# Mutations in an antibody Fv modelled against a Paenibacillus carrier domain

The starting design was an antibody Fv positioned against the helices of a carrier domain-containing protein from Paenibacillus.

Target sequence: MDESAVKETVIRSLEDVLEKKIPSIEECNLINEGLDSFKLLNLLVLLEEELNFEFEDHDLAPENFTTLAAFMNMLSKYNVDTS

Starting design: VH: EVQLQESGPSLVKPSQTLSLTCSVTGDSISGYGISWIRKFPGNKLEYMGYILGDFAPDYHPSLKSRISITRDTSKNQYYLQLNSVTTEDTATYYCASVKEAVWGAGTTVTVSS VL: DIVLTQSPATLSVTPGDSVSLSCRASQSVRFYLHWYQQKSHESPRLLIKYKNTAVSGIPSRFSGSGSGTDFTLSINSVETEDFGMYFCQQSYEPPVTFGGGTKLEIK

Predicted starting complex, target first:
Amino acid sequence: MDESAVKETVIRSLEDVLEKKIPSIEECNLINEGLDSFKLLNLLVLLEEELNFEFEDHDLAPENFTTLAAFMNMLSKYNVDTS
Amino acid sequence: EVQLQESGPSLVKPSQTLSLTCSVTGDSISGYGISWIRKFPGNKLEYMGYILGDFAPDYHPSLKSRISITRDTSKNQYYLQLNSVTTEDTATYYCASVKEAVWGAGTTVTVSS
Amino acid sequence: DIVLTQSPATLSVTPGDSVSLSCRASQSVRFYLHWYQQKSHESPRLLIKYKNTAVSGIPSRFSGSGSGTDFTLSINSVETEDFGMYFCQQSYEPPVTFGGGTKLEIK
């Protein structure tokens, strides 16, 4: 399914920009794992390329990136492509 | 095509505040916001800071005490304020889209009595 | 701050020559290294992003290579429109920093 493939891509990209595996990624606070605004910028660029879409400015708010669940919920608004 | 254009005074006196505007025009921008960069005499570039969506701006540590980057989404404009300028702030100031690194034409600001 | 050191400072060549411009980082920036061109009286233009990805519309004679601390911008068969300044930039660790530039000029 596209949602599961999208989630796998998001997790992989998060672990890449944070430079670590995060076993607790489904539950953790991503800020506490080191996701600052700078790493977030790098993450957004990676995801737009991999998922072939563009984030809208109004979705770039801190509350959308605090947890994986919040991030996935925000992404559900877009028609993303995992190929 | 998206275009960025800086505007503001070309001459500012020491101790005053430098205020610049970046106006964004064109079909669309795919950047997430705007960066401010300046080029000193002698071709040295300094990344001053950026604003990304609704996040608080991020500033170069050496400028943090006197810089402000803001935006007005209704006007598609971004703003730079640099307080307490000195002659060392004389530079060409550019805005650039954060994601695509599309730069404006630049505006030269001289800080002099 | 991550310091980017570009060499040489000036490179004088004849059109048709192939050249390499060096950028060395004071610590690893992984692949977060980008190359800009700035011609006289123009604003900078992004050429290569993420060490080796050419921006759409950039001539194929431009290519990037390297990783970690050592990066190279290559120009195969320089053309007259290529003369100007070249800067590297890292986006791995704040603050964003630029190299001091290499001036590519006609011999």

All structures and effects on binding are computed predictions, not measurements. Binder residues carry the prefix H: (heavy chain) or L: (light chain), and target residues have none. Numbering is sequential along each chain.

The heavy chain covered a hydrophobic surface including Leu40, Leu41, Leu44, Leu60 and Phe65, and reached Glu48 and Glu54. The light chain met Phe38, Asn42, Val45 and the acidic pair Asp16 and Glu19. Each variant was built from and compared with the reference, the best design up to that point.

## 1. L:Tyr32, L:Tyr50 and L:Val96

This variant had tryptophan in place of L:Tyr32, phenylalanine in place of L:Tyr50 and alanine in place of L:Val96. The original residues touched Asn42, Val45 and Phe38, respectively. The mutations made for an essentially unchanged binder in the prediction and were not kept. Tryptophan added Leu46, phenylalanine retained Val45, and alanine only grazed Phe38, so gains and losses may have cancelled.

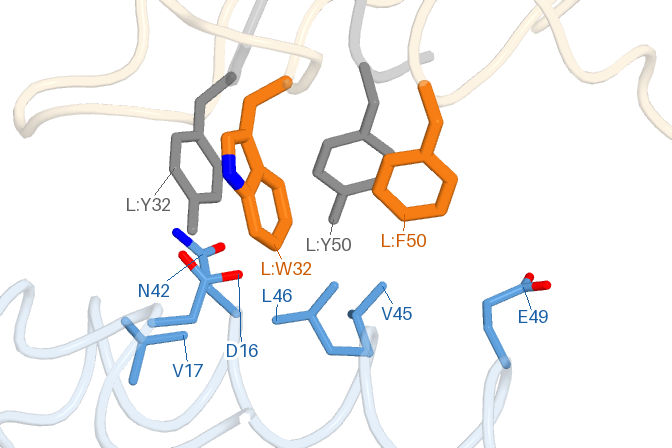
Tryptophan at L:32 and phenylalanine at L:50 near Asn42, Val45 and Leu46, with old side chains gray, new ones orange and target residues blue. The close-ups each come from a single predicted structure, whose polar contacts are dashed; some don't hold up in repeat predictions, and the text doesn't count them.

## 2. L:Tyr32

Alanine was put in place of L:Tyr32, which lay against Asn42 from CDR-L1. Against the reference, it likely lost on binding. Alanine made no lasting target contact, presumably being too short to reach.

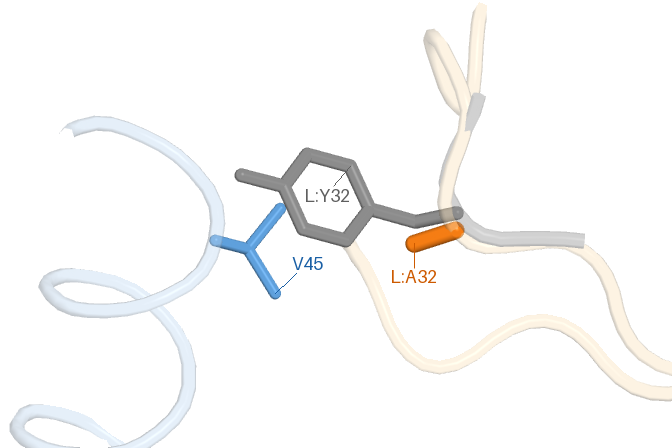
Alanine in place of L:Tyr32, shown with Val45, with the old binder superimposed on the new pose.

## 3. H:Phe55

Methionine stood in place of H:Phe55, a CDR-H2 residue touching Leu40, Leu60, Ala61, Pro62 and Phe65. The modelled variant was seemingly no different as a binder, and phenylalanine stayed. Methionine kept all these partners except Phe65, suggesting that a long, flexible hydrophobic chain could substitute for the ring.

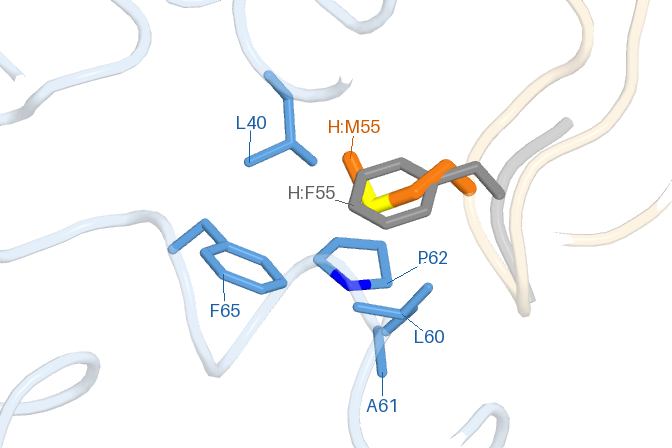
Methionine in place of H:Phe55 among Leu40, Leu60, Ala61, Pro62 and Phe65.

## 4. L:Tyr32

Valine was tried in place of L:Tyr32, the neighbour of Asn42. The predicted consequence was weakened binding. Valine scarcely reached Asn42, so a small hydrophobic group was apparently no substitute for the ring.

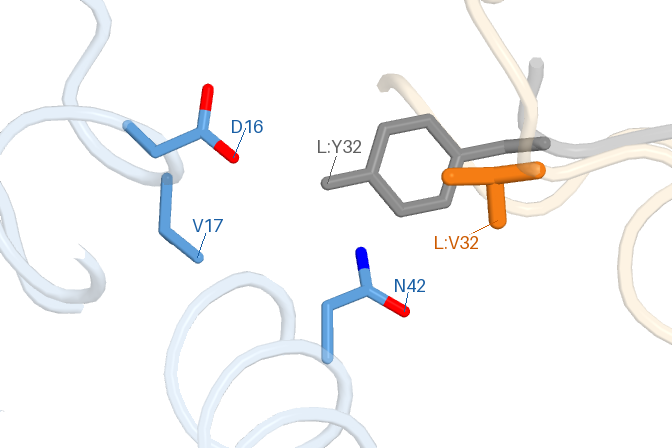
Valine in place of L:Tyr32 near Asp16, Val17 and Asn42.

## 5. H:Leu52, L:Tyr32 and L:Pro94

This variant carried aspartate in place of H:Leu52, serine in place of L:Tyr32 and asparagine in place of L:Pro94. These had rested on Leu41, Asn42 and Phe38, respectively. The combination made for a far worse predicted binder. The complex could not be modelled reliably. Putting a charge beside Leu41 and shedding nonpolar surface were plausible costs, but their shares could not be separated.

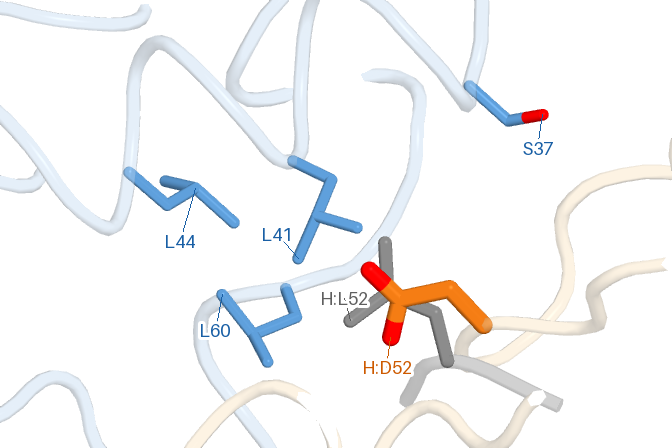
Aspartate in place of H:Leu52, shown with Ser37, Leu41, Leu44 and Leu60.

## 6. H:Ile29

Lysine was put in place of H:Ile29, a CDR-H1 residue without a persistent target contact. It likely won on binding and became the reference. Lysine only brushed Glu54, while H:Phe55 gained Ser37 and H:Tyr32 lost its backbone hydrogen bonds with Leu44 and Val45. Attraction to the acidic surface may have helped, but the contacts offered no clear explanation.

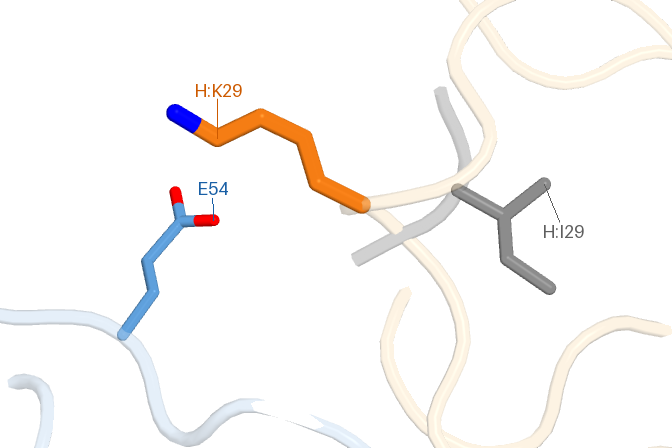
Lysine in place of H:Ile29 near Glu54, with the old binder superimposed on the new pose.

## 7. L:Glu93

Tyrosine stood in place of L:Glu93, which grazed Phe38 from CDR-L3. The modelled variant seemed to bind about as well and was not kept. Tyrosine also made only glancing contact, suggesting a peripheral position.

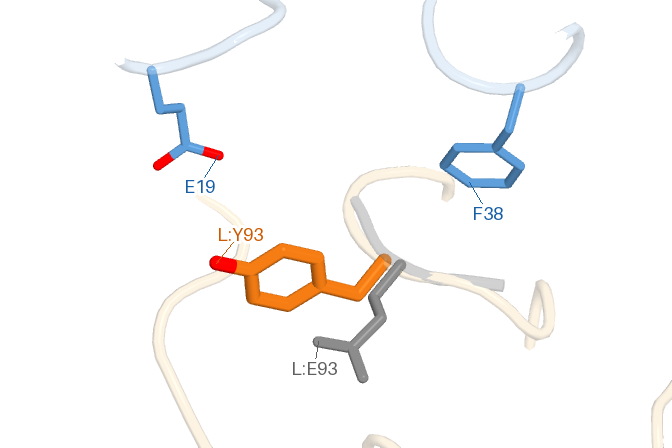
Tyrosine in place of L:Glu93 near Glu19 and Phe38.

## 8. L:Tyr32

Leucine was tried in place of L:Tyr32, still lying against Asn42. The computed consequence was weaker binding. Leucine hardly touched Asn42. Taken with the earlier variants, this suggested that the site needed the reach and flat face of an aromatic ring.

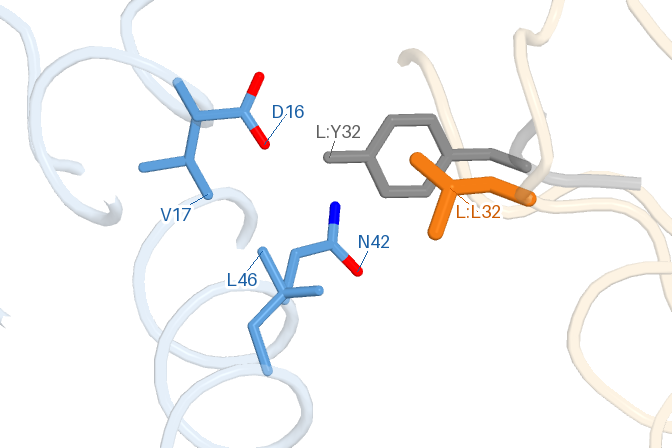
Leucine in place of L:Tyr32 near Asp16, Val17, Asn42 and Leu46.

## 9. H:Phe55

Alanine was put in place of H:Phe55, which contacted Ser37, Leu40, Leu60, Ala61, Pro62 and Phe65. This made for a worse predicted binder. Only faint contacts with Leu60 and Pro62 remained, probably leaving the hydrophobic pocket unfilled.

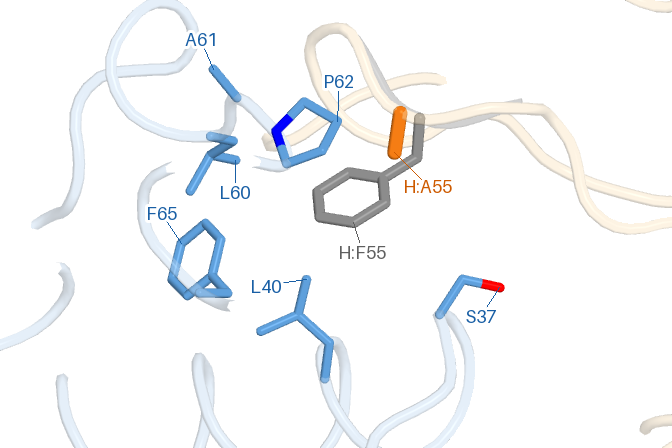
Alanine in place of H:Phe55, shown with Leu40, Leu60, Pro62 and Phe65.

## 10. H:Asp54

Phenylalanine stood in place of H:Asp54, which touched Ala61 and shared a backbone hydrogen bond with Leu60. Against the reference, it likely came out ahead on binding, and it was carried forward. Both interactions survived, the ring added His58, and the backbones of H:Lys29 and H:Gly31 formed hydrogen bonds with Asp57. Extra packing and removal of a negative charge near Asp57 may both have contributed.

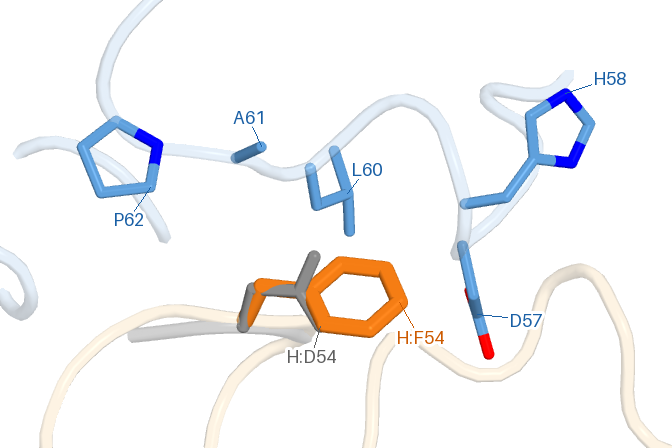
Phenylalanine in place of H:Asp54 beside Asp57, His58, Leu60 and Ala61.

## 11. H:Gly31, H:Phe55 and L:Tyr92

This variant had asparagine in place of H:Gly31, tryptophan in place of H:Phe55 and arginine in place of L:Tyr92. The glycine backbone had bonded to Asp57, phenylalanine had occupied the pocket, and tyrosine had touched and hydrogen-bonded to Glu19. The modelled variant was seemingly a stronger binder and became the reference.

Asparagine only skimmed Asp57. Tryptophan gave up Leu60 but reached Ile31, Asp36 and Ser37, and arginine formed a salt bridge with Glu19. Broader packing and charge pairing were both plausible reasons, though neither was isolated.

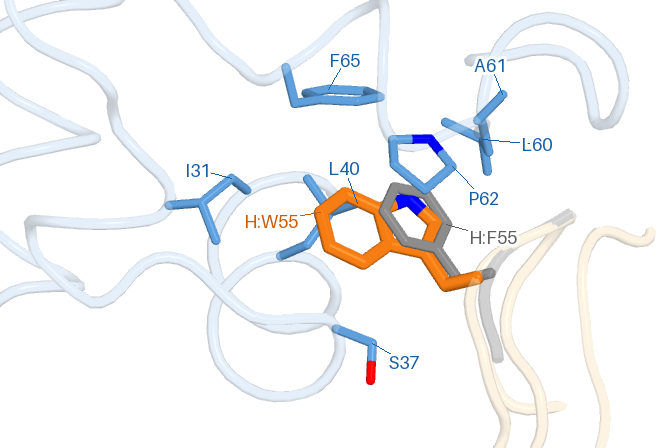
Tryptophan in place of H:Phe55 among Ile31, Ser37, Leu40, Pro62 and Phe65.

## 12. L:Tyr50

Histidine was tried in place of L:Tyr50, which rested on Val45 from CDR-L2. The predicted consequence was roughly preserved binding, and tyrosine stayed. Histidine lightly touched Val45, Leu46 and Glu49, suggesting that close packing here mattered little.

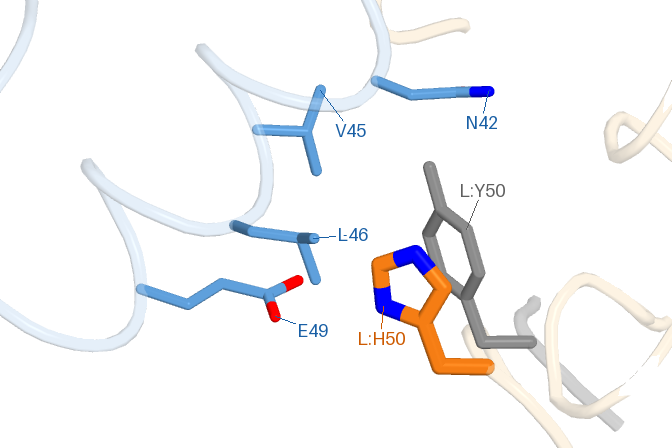
Histidine in place of L:Tyr50 near Val45, Leu46 and Glu49.

## 13. H:Tyr32, H:Trp55 and L:Arg92

This variant carried arginine in place of H:Tyr32, phenylalanine in place of H:Trp55 and threonine in place of L:Arg92. Tyrosine had contacted Leu44, Phe55, Asp57 and Leu60 and hydrogen-bonded to Glu48, tryptophan had filled the pocket, and arginine had paired with Glu19. Together the mutations made for a much poorer predicted binder.

H:Arg32 formed a salt bridge with Glu48 but lost Leu44 and Asp57. Phenylalanine covered less of the pocket, and threonine lost Glu19. The new bridge apparently could not offset the combined losses.

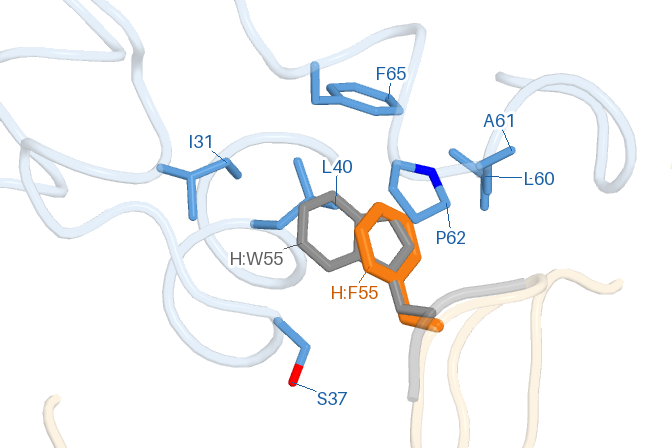
Phenylalanine in place of H:Trp55, shown with Ile31, Ser37, Leu40, Leu60 and Phe65.

## 14. H:Tyr32, H:Asp58 and L:Tyr50

The mutations were leucine in place of H:Tyr32, arginine in place of H:Asp58 and aspartate in place of L:Tyr50. The first had spanned Leu44, Glu48, Phe55, Asp57 and Leu60, the second had grazed Ser37 and Phe38, and the third had touched Val45. The variant likely tied on binding, and the reference stood. Leucine contacted Phe55, Glu56 and Leu60, arginine paired with Asp36, and aspartate sat close to the like-charged Glu49. Opposing effects may have balanced.

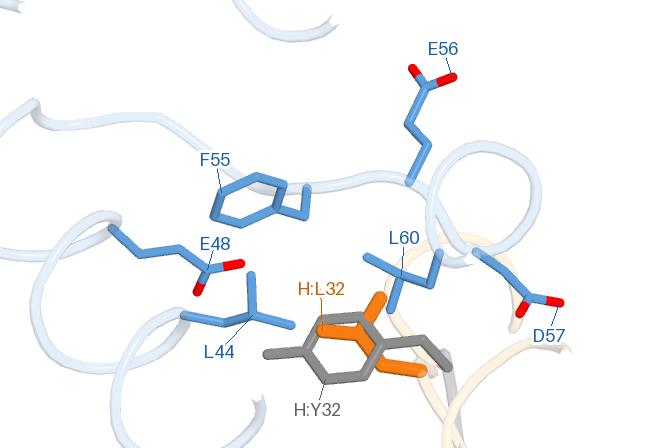
Leucine in place of H:Tyr32, shown with Glu48, Phe55, Glu56 and Leu60.

## 15. H:Ser30, H:Lys99 and L:Pro94

This variant had asparagine in place of H:Ser30, histidine in place of H:Lys99 and phenylalanine in place of L:Pro94. Serine had brushed Glu54, lysine had formed a salt bridge with it, and proline had rested on Phe38. The modelled variant seemed no different as a binder and was set aside. Asparagine bonded to the backbone of Glu54 and Phe55, histidine bonded to Glu48, and phenylalanine kept Phe38. These bonds, and a new H:Lys29 bridge to Glu56, perhaps compensated for the lost one.

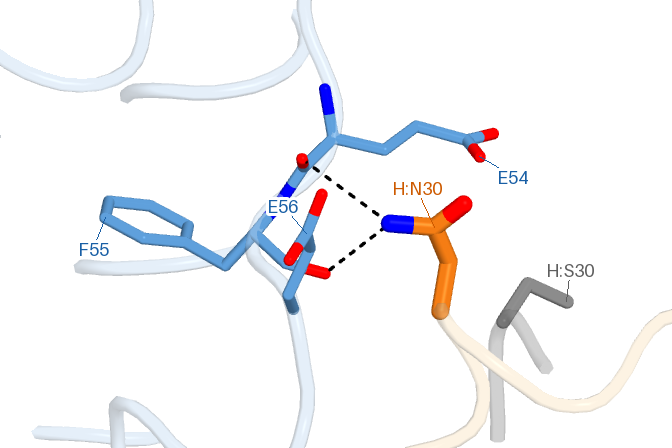
Asparagine in place of H:Ser30 beside Glu54, Phe55 and Glu56.

## 16. L:Arg30

Glutamate was put in place of L:Arg30, which formed salt bridges with Asp16 and Glu19 and a hydrogen bond to the Asp16 backbone. The expected consequence was weakened binding. Glutamate lost these interactions and lay near Glu19, presumably turning attraction into repulsion.

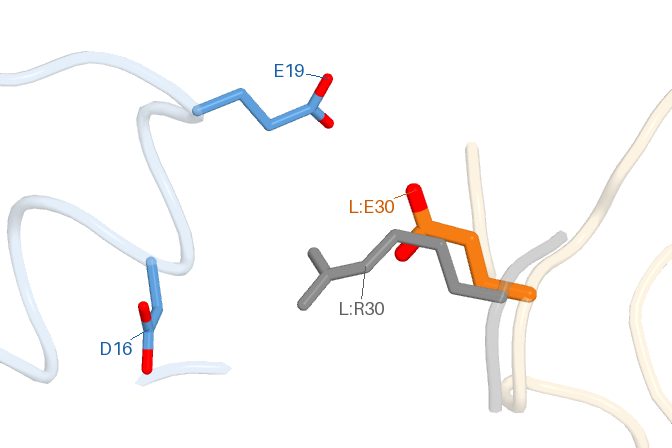
Glutamate in place of L:Arg30 near Asp16 and Glu19.

## 17. H:Trp55

Isoleucine stood in place of H:Trp55, which touched Ile31, Asp36, Ser37, Leu40, Ala61, Pro62 and Phe65. This made for a worse binder in the prediction. Isoleucine reached only Leu60, Ala61 and Phe65. Like alanine, and unlike methionine, it missed Leu40, suggesting that the pocket required length as well as hydrophobicity.

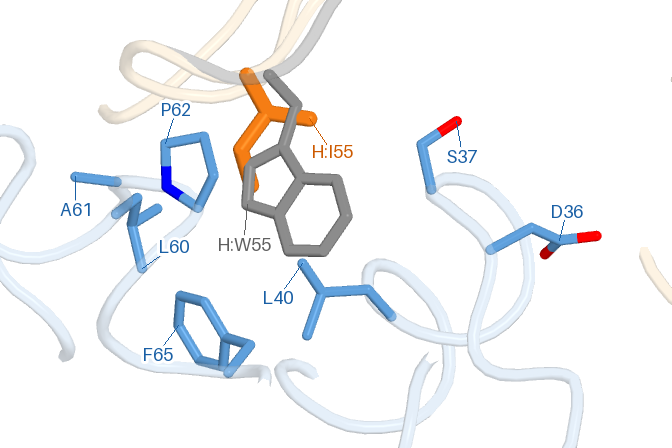
Isoleucine in place of H:Trp55, shown with Leu40, Leu60, Ala61 and Phe65.

## The resulting design and the target's preferences

Variant 11 was the best overall, with a confidently modelled interface and far better predicted binding than the start. It carried H:Lys29, H:Asn31, H:Phe54, H:Trp55 and L:Arg92.

Final design: VH: EVQLQESGPSLVKPSQTLSLTCSVTGDSKSNYGISWIRKFPGNKLEYMGYILGFWAPDYHPSLKSRISITRDTSKNQYYLQLNSVTTEDTATYYCASVKEAVWGAGTTVTVSS VL: DIVLTQSPATLSVTPGDSVSLSCRASQSVRFYLHWYQQKSHESPRLLIKYKNTAVSGIPSRFSGSGSGTDFTLSINSVETEDFGMYFCQQSREPPVTFGGGTKLEIK

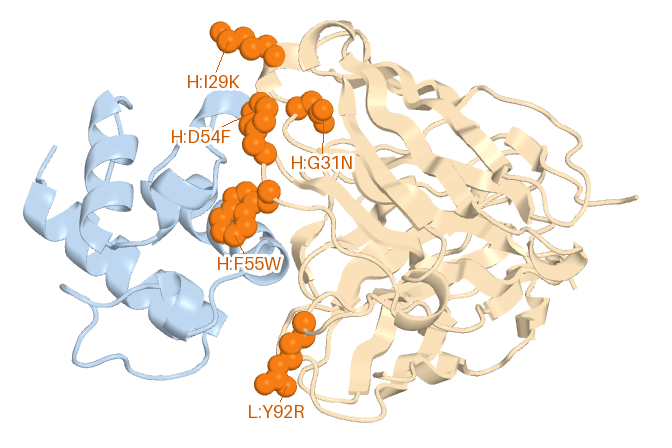
The final complex, with the target pale blue, the binder pale orange and side chains differing from the start as orange spheres.

The predictions favored a large hydrophobic residue at H:55, reaching Leu40 and Phe65, with phenylalanine beside it at H:54 and an aromatic ring at L:32 against Asn42. They also favored positive charge facing the acidic rim: arginine at L:30, lysine at H:29 and, with less certainty, arginine at L:92. H:Tyr32 and H:Leu52 covered the central leucines, although neither was tested alone. L:50 and L:93 appeared tolerant.

The predictions argued against short or beta-branched side chains at H:55, nonaromatic residues at L:32, negative charge facing Asp16 and Glu19, and replacing several packing residues with polar ones at once.